Reshaping a nanobody against a bacterial centromere protein

The starting design is a nanobody with this sequence: EVQLVESGGGLVQPGRSLTLSCAASGFTFSDYNLGWYRQAPGKQRELVAAIEDSSTYYADSVKGRFTISRDNAKNSIYLQMNSLRPEDTALYYCAADKRYSIKFYWGQGTQVTVSS

Its target is a centromere protein from Pseudomonadota, possibly just one domain: MKTYQGSCHCGEIQFEIDSELKSALKCDCSLCRKKNALMVGVHESQFRLISGADSLATYQWNMKIAKHHFCKICGIYTFHRRRSKPDEYGVNFFCLDNADIEPDQLQTERVHGSKLSVAD

The predicted pose of the binder on its target:
């Protein structure tokens, strides 16, 4: 279990997660296909927004249950609250500044967002 | 400060009904998507029902048995649970999800136990 620092590109959004960074999710819903991000699931108690709440843009679709957060300055997709596990966030792996593994070292699993959730 | 207070849980026999209530304070409901979630022992928390303006959502396992409703004047939402089954046994949480924001609030939960 390590603490990882995360940020958008311009630095306006700063956050932290506690994670083992062993696995990641790739959802096949229409939004997830377009964002093409590798997401790490973390419990909300292991997620902390450090700064930049006012710089978040939020996109919601498909009954507006799922919330996707971007930096409104640089456009980077940072994290979202998961619909299928509503006490978890999905965090963009590539926003983690001190990740000490390559993305191909993660065990990746697909999530079919069209059946149980709109997007994760 | 934002507070969500659930009430109405209890022990009931299968086939009976319960109504859960959630009173909110510290914010205006019109800015939020509201919902009921539940967590059974050893299970992940799951969305049971949600309400946004006039639109409602229900999990497949509760469709036709549960009804969510909202009273904006009382800052309250309700879950009418009919034809209760043992598998509905769970801790039920009210949640308020501010639209276009990171803000999301859980209630403390109210226990519903369905057994003979």
């Amino acid at each position: 279990m390590k603490t990882y620092q995360g940020s958008c590109h311009c630095g306006e959004i700063q956050f932290e997660i506690d994670s083992e960074l062993k696995s990641a999710l790739k959802c096949d819903c229409s939004l997830c296909r377009k964002k093409n991000a590798l997401m790490v699931g973390v419990h909300e108690s292991q997620f902390r927004l450090i700064s930049g709440a006012d710089s978040l843009a939020t996109y919601q679709w498909n009954m507006k249950i799922a919330k996707h957060h971007f930096c409104k300055i640089c456009g980077i997709y940072t994290f979202h609250r998961r619909r299928s596990k509503p006490d978890e966030y999905g965090v963009n792996f590539f926003c983690l500044d001190n990740a000490d593994i390559e993305p191909d070292q993660l065990q990746t699993e697909r999530v079919h967002g069209s059946k149980l959730s709109v997007a994760d | 400060e934002v507070q969500l207070v659930e009430s109405g849980g209890g022990l009931v026999q299968p086939g009976r009904s319960l109504t859960l209530s959630c009173a909110a304070s510290g914010f205006t409901f019109s800015d939020y998507n509201l919902g009921w979630y539940r967590q059974a022992p050893g299970k992940q928390r799951e969305l049971v029902a949600a309400i946004e303006d006039s639109s409602t959502y229900y999990a497949d396992s509760v469709k036709g048995r549960f009804t969510i409703s909202r009273d904006n004047a009382k800052n309250s939402i309700y879950l009418q649970m009919n034809s209760l089954r043992p598998e509905d046994t769970a801790l039920y949480y009210c949640a308020a999800d501010k639209r276009y924001s990171i803000k999301f609030y859980w209630g403390q939960g109210t226990q519903v136990t369905v057994s003979s």

All structures and binding outcomes here are predictions, with no laboratory measurements behind them. Numbering runs sequentially along each chain and follows no antibody scheme.

In the binder's CDR3 loop, I102 nestles among target L49, L56, H69 and F79, F104 lies against target R81, and D97 forms a salt bridge with target K67. The loop's backbone hydrogen-bonds to target Q60 and K67. Binder N33 in CDR1 and E52 and Y57 in CDR2 meet the target stretch from M63 to I65, while the framework reaches target E44, I65 and K85 to D87. Each mutant is made from the best design so far, called the template.

Mutant 1. E52->Y replaces a salt bridge partner of target K64, and F104->L removes the ring resting on target R81. Predicted affinity falls, so the starting design remains the template. The mutant cannot be placed reliably on the target. Either the lost charge pair or the lost aromatic face could be responsible.

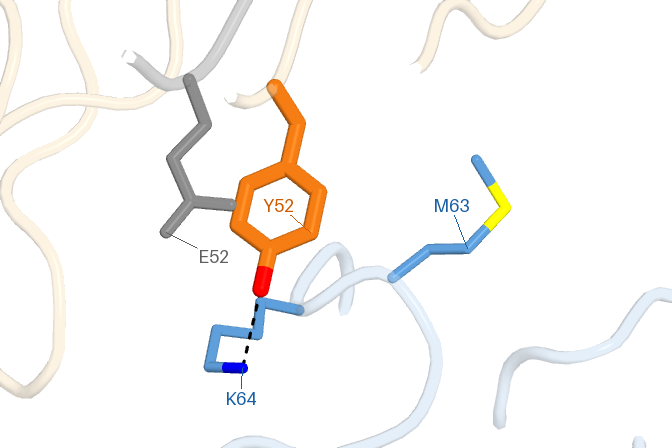
Binder swap E52->Y beside target M63 and K64, with the old side chain gray, the new one orange and target residues blue. Each close-up shows one of several predicted models, with close polar atoms joined by dashes; the text goes by what most predictions agree on, which may be fewer bonds.

Mutant 2. Y57->I changes the residue lying against target M63 and I65, and I102->T changes the one among target L49, L56, H69 and F79. The pair is predicted to bind worse and is dropped. No dependable pose emerges. Threonine's hydroxyl probably suits that largely nonpolar patch poorly, though losing the tyrosine may also matter.

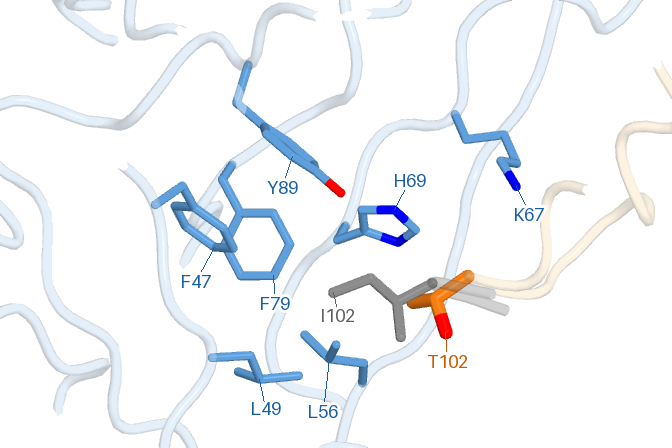
I102->T with target F47, L49, L56, K67, H69, F79 and Y89.

Mutant 3. S101->E alters a CDR3 residue whose backbone hydrogen-bonds to target K67, while I102->Q alters its neighbor in the nonpolar patch. Computed binding goes down sharply, and the template stands. The new contacts are uncertain. One plausible cost is burying glutamine's amide where it has few hydrogen-bond partners.

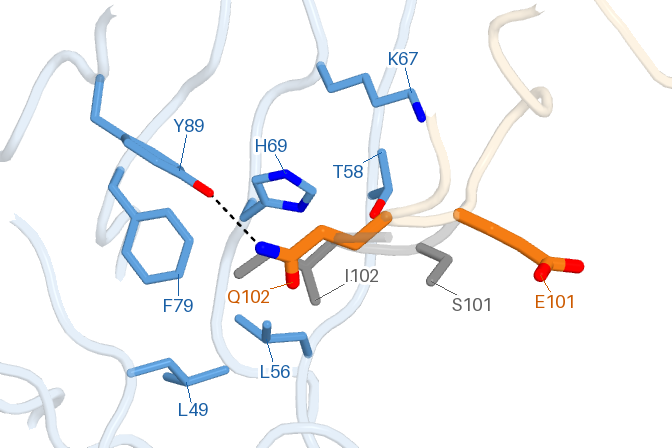
I102->Q and S101->E near target residues including L56, T58, K67 and F79.

Mutant 4. K98->W puts a large ring on another CDR3 residue whose backbone bonds to target K67, and I102->D brings an acid to the nonpolar patch. Predicted affinity is lower, and neither swap is kept. The binding geometry is unresolved. Pulling a carboxylate out of water is generally costly, but tryptophan's bulk could contribute too.

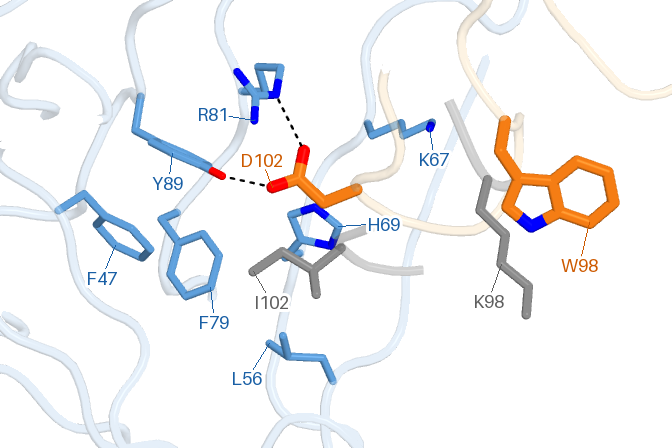
I102->D and K98->W near target residues including L56, K67, F79 and R81.

Mutant 5. T56->I changes a CDR2 residue that grazes target M63, and F104->E replaces the ring on target R81 with an acid. Predicted affinity decreases, leaving the template as it is. Although glutamate could in principle pair with arginine, no trustworthy pose supports that here. The site may need a flat surface more than an opposite charge.

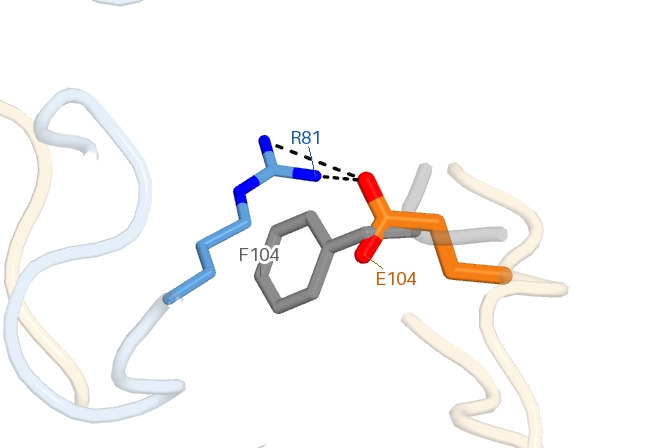
F104->E beside target R81.

Mutant 6. D97->E lengthens the acid paired with target K67, and Y100->N shrinks a CDR3 residue whose backbone bonds to target Q60. Predicted affinity rises, and this mutant becomes the template. E97 bridges to both target K67 and R83, while N100 only brushes target T58. Elsewhere, binder R45 trades its contact with target P86 for a salt bridge to target D87, and CDR2 shifts against target M63 and K64. Glutamate's extra reach is a likely explanation, but the two swaps are not tested separately.

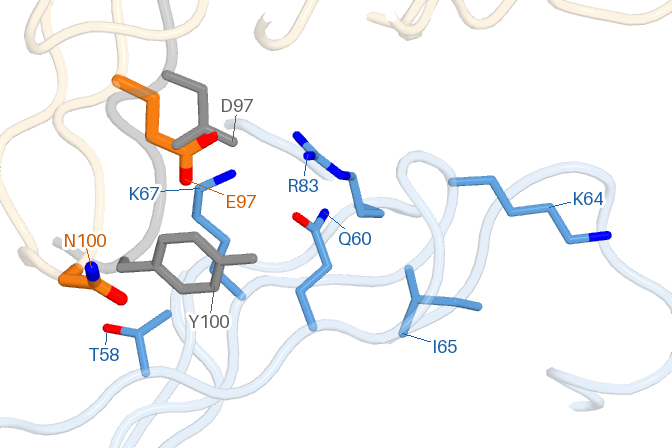
D97->E and Y100->N with target T58, Q60, K64, I65, K67 and R83.

Mutant 7. K98->G removes the side chain of a residue that now makes only glancing contact with target K67. The mutant is predicted to bind better, so G98 is carried forward. Its contact remains slight, and binder E97 loses its salt bridge to target K67, so the contacts do not explain the gain. Glycine may let the loop bend more easily, or removing a positive charge may help near a basic surface.

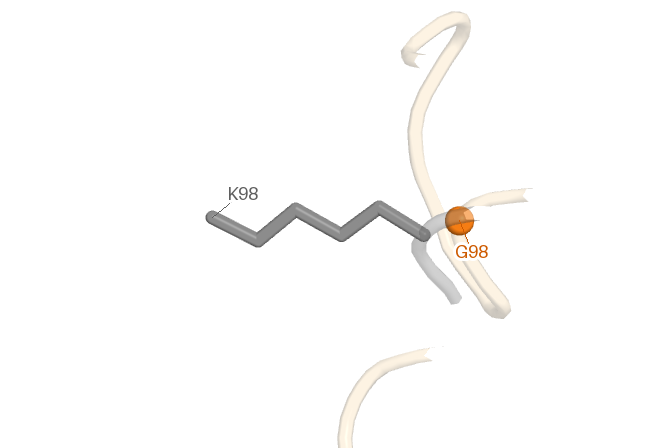
K98->G, with no target residue close enough to be drawn.

Mutant 8. F104->Y adds a hydroxyl to the ring lying on target R81. Predicted affinity falls steeply, and phenylalanine stays. The mutant has no well-defined placement, but this single swap shows how sensitive the position is. The hydroxyl may lack room, or may be buried without a partner.

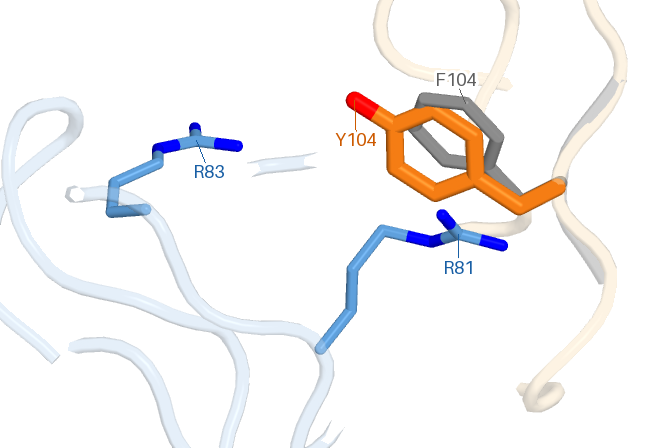
F104->Y laid onto the template's pose, beside target R81 and R83.

Mutant 9. I102->L moves a branch in the side chain now touching target F47, L56, F79 and Y89, and F104->H changes the ring on target R81. Computed binding goes far down, and both swaps are discarded. No reliable complex is obtained. Histidine is smaller and more polar than phenylalanine, and leucine differs from isoleucine in shape, so either could spoil a close fit.

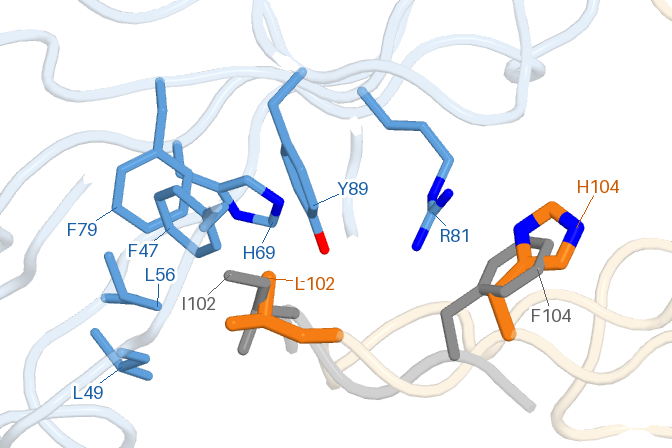
I102->L and F104->H near target residues including F47, L56, F79, R81 and Y89.

Mutant 10. E97->D shortens the acid that leans on target K67 and bridges to target R83, and G98->K restores lysine where glycine skims target K67. Predicted affinity is much lower, so the template holds. D97 pairs with target K67 but not R83. Backbone hydrogen bonds from binder K98 and S101 to target K67 return, as does the bridge from binder E52 to target K64. These apparently fail to offset the shorter acid, the restored lysine or both.

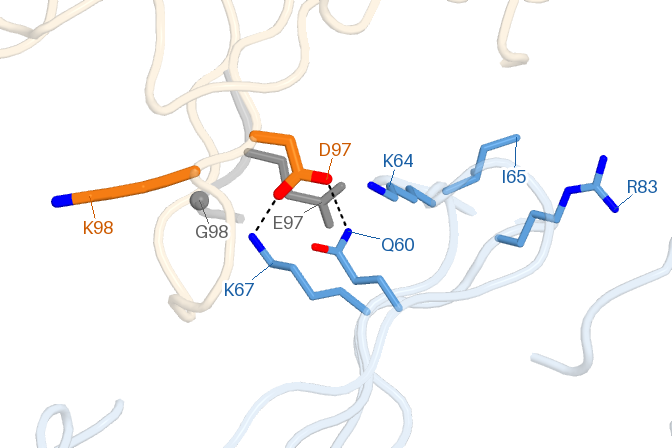
E97->D and G98->K with target Q60, K64, I65, K67 and R83.

Mutant 11. S55->T adds a methyl group to a CDR2 residue in faint contact with target M63. Predicted affinity is essentially unchanged, and the template keeps serine. Threonine does sit more fully against the methionine, which suggests that a little extra contact here is worth little.

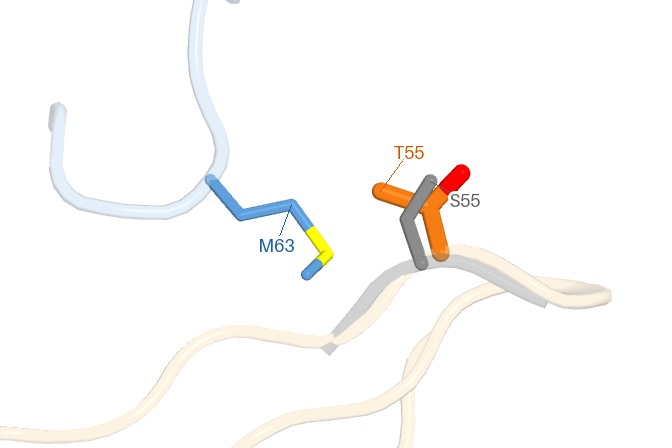
S55->T beside target M63.

Mutant 12. E97->D shortens the partner of target R83, while F104->I puts a branched aliphatic chain in place of the ring on target R81. This combination is predicted to bind far worse and is set aside. Its pose is uncertain, but it may weaken the hold on both arginines at once.

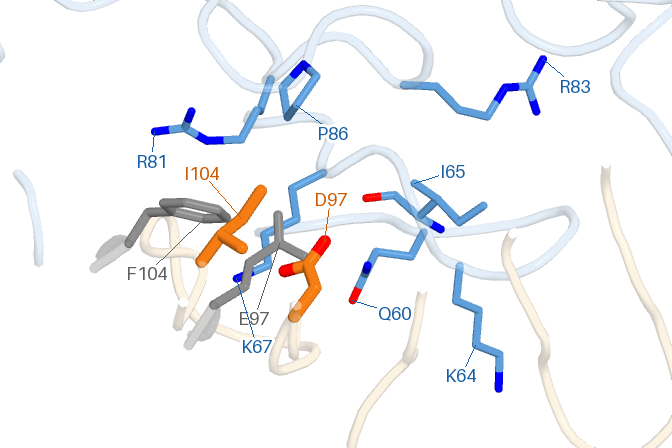
E97->D and F104->I near target residues including K67, R81, R83 and P86.

Mutant 13. E52->I removes the charge from a residue resting on target M63, and R99->D reverses the charge of a CDR3 residue lightly touching target T58 and K67. Predicted affinity decreases greatly, and the template is retained. The new contacts cannot be assigned. Both mutants that replace E52 fare poorly, hinting that an acid is useful there, though each carries a second swap.

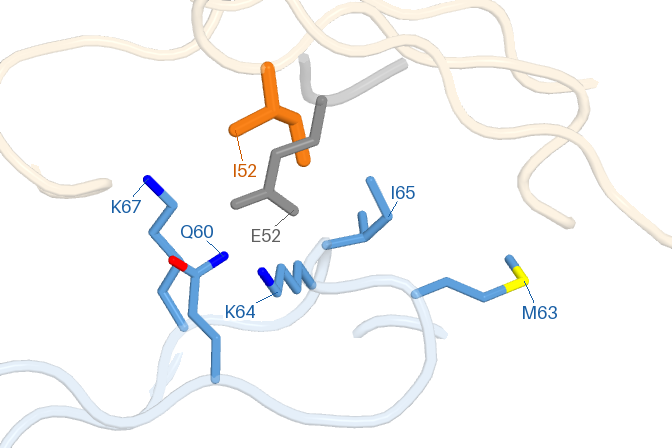
E52->I with target Q60, M63, K64, I65 and K67.

Mutant 14. N33->D adds a charge to a CDR1 residue that now just grazes target Q60 and K67, and S54->G trims a CDR2 residue with no consistent target contact. Computed binding goes up, and both swaps enter the template. D33 forms a salt bridge with target K67, and binder E97 regains its own bridge to that lysine. G54 still makes no lasting contact. Better charge pairing is the likelier cause, although glycine could affect the loop's shape.

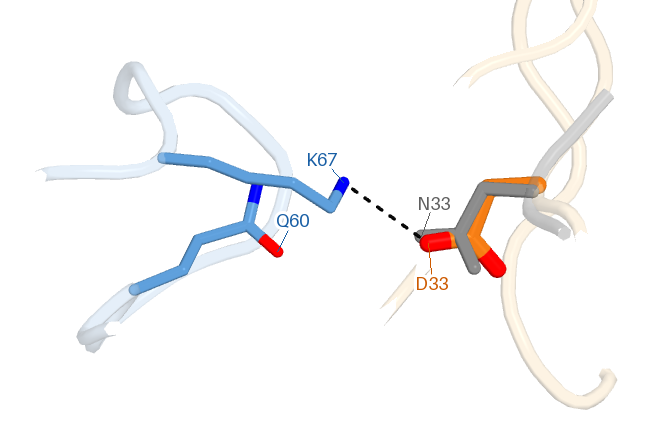
N33->D beside target Q60 and K67.

Mutant 15. S55->R places a long basic chain where serine brushes target M63, and E97->D shortens the acid now bridging target K67 and R83. The result is a large fall in predicted affinity, so neither is adopted. R55 finds no stable partner, and D97 keeps only the bridge to target K67. Losing target R83 is a probable cost, perhaps compounded by the added positive charge.

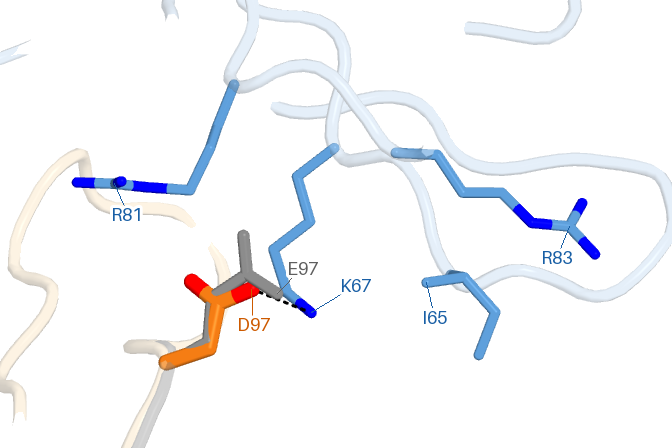
E97->D with target I65, K67, R81 and R83.

Mutant 16. D53->G removes a CDR2 side chain with no regular target contact, and E97->D again shortens the link to target K67 and R83. Predicted affinity is far lower, and the template stays. G53 likewise engages nothing consistently, while D97 bridges to target K67 alone. The only evident contact loss is at position 97, which points toward the shorter acid without excluding an indirect effect of glycine.

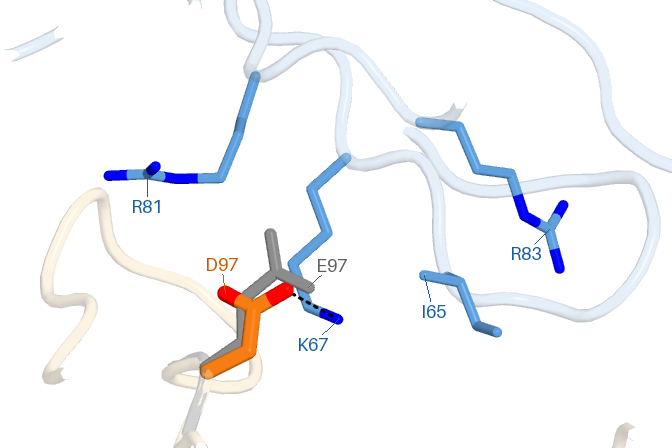
E97->D shown among target I65, K67, R81 and R83.

Mutant 17. E97->D and N100->Y restore two starting residues, replacing the acid that spans target K67 and R83 and the asparagine that skims target T58. Computed binding goes down markedly, and the swaps are not kept. Y100 touches target T58 just as lightly, D97 lacks the bridge to target R83, and CDR2 contacts shift toward target K64 and I65. The missing bridge again seems the main cost.

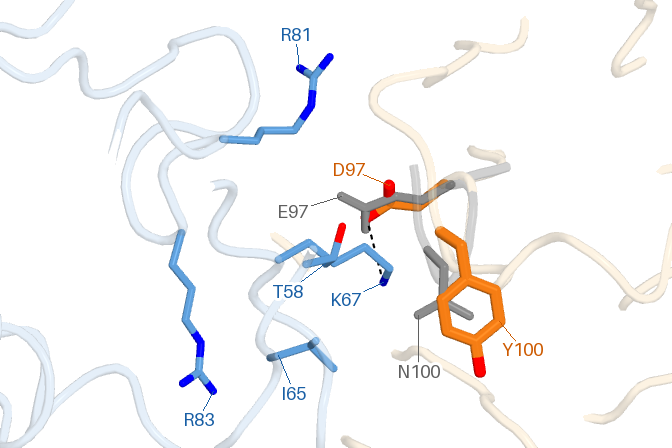
E97->D and N100->Y with target T58, I65, K67, R81 and R83.

Mutant 18. Y57->D replaces a ring now spread across target M63, K64 and V118, and F104->E replaces the ring on target R81. The mutant is predicted to bind much worse and leaves the template unchanged. It has no convincing docked arrangement. Even near basic residues, acids probably cannot stand in for the broad contact these rings supply.

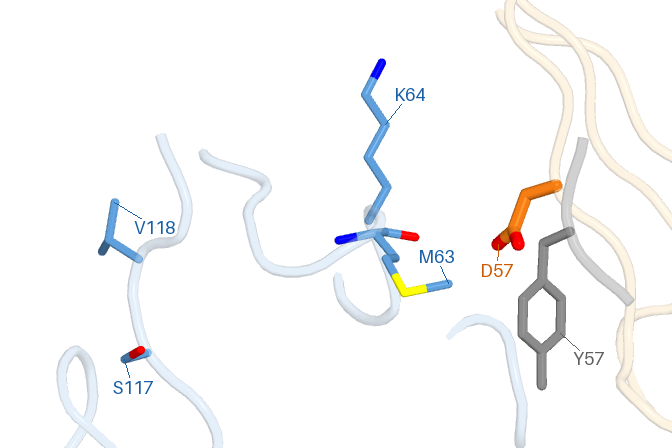
Y57->D beside target M63, K64, S117 and V118.

Mutant 19. E97->D shortens the acid paired with target K67 and R83, and G98->S adds a small side chain where glycine grazes target K67. Predicted affinity decreases sharply, so the template is kept. S98 stays in marginal contact, and D97 misses target R83. Binder I102 also loses target L56, and CDR2 gains contacts with target I65. The shorter acid is again a likely cause, though losing glycine's flexibility may add to it.

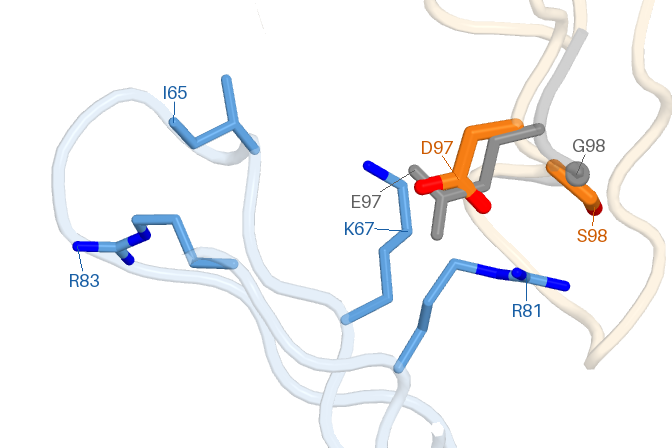
E97->D and G98->S with target I65, K67, R81 and R83.

The best design overall is mutant 14: EVQLVESGGGLVQPGRSLTLSCAASGFTFSDYDLGWYRQAPGKQRELVAAIEDGSTYYADSVKGRFTISRDNAKNSIYLQMNSLRPEDTALYYCAAEGRNSIKFYWGQGTQVTVSS

It carries N33->D, S54->G, D97->E, K98->G and Y100->N. Its predicted affinity is far higher than that of the starting design, and its interface is modelled with moderate confidence.

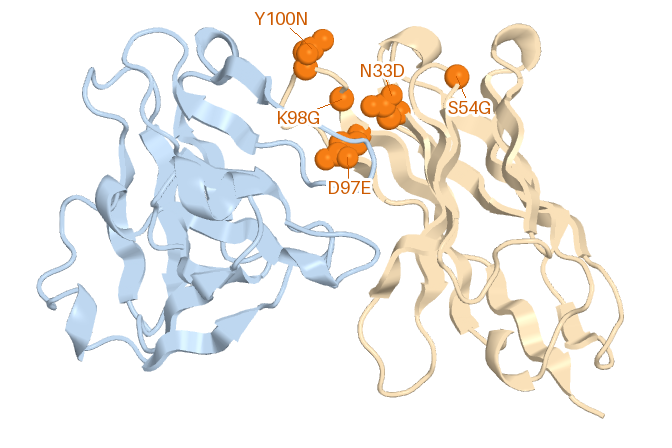
The whole final complex, with the target pale blue, the binder pale orange and side chains that differ from the start as orange spheres.

What does this target want from a binder? The predictions favor acids positioned to reach target K67 and R83. In the final design, binder D33 pairs with the lysine, while E52 and E97 each pair with both. Length appears crucial at binder position 97. Every return to aspartate is predicted to bind far worse, and wherever a pose is available, the bridge from that position to target R83 is gone. That swap always has a companion, but the pattern holds across different ones.

The predictions also favor keeping the nonpolar contacts. Binder I102 fits the patch formed by target F47, L49, L56, F79 and Y89, and Y57 covers target M63, K64 and V118. Every mutant replacing either has lower predicted affinity, although all are double swaps. The evidence is more direct for binder F104 against target R81, where even tyrosine alone causes a large predicted loss. Glycine is favored over lysine at binder position 98, while position 55 accepts serine or threonine about equally.

On these predictions, the changes to avoid in the binder are a shorter acid at 97, lysine at 98, polar side chains at 102, departures from phenylalanine at 104 and, more tentatively, loss of the acid at 52 or the ring at 57.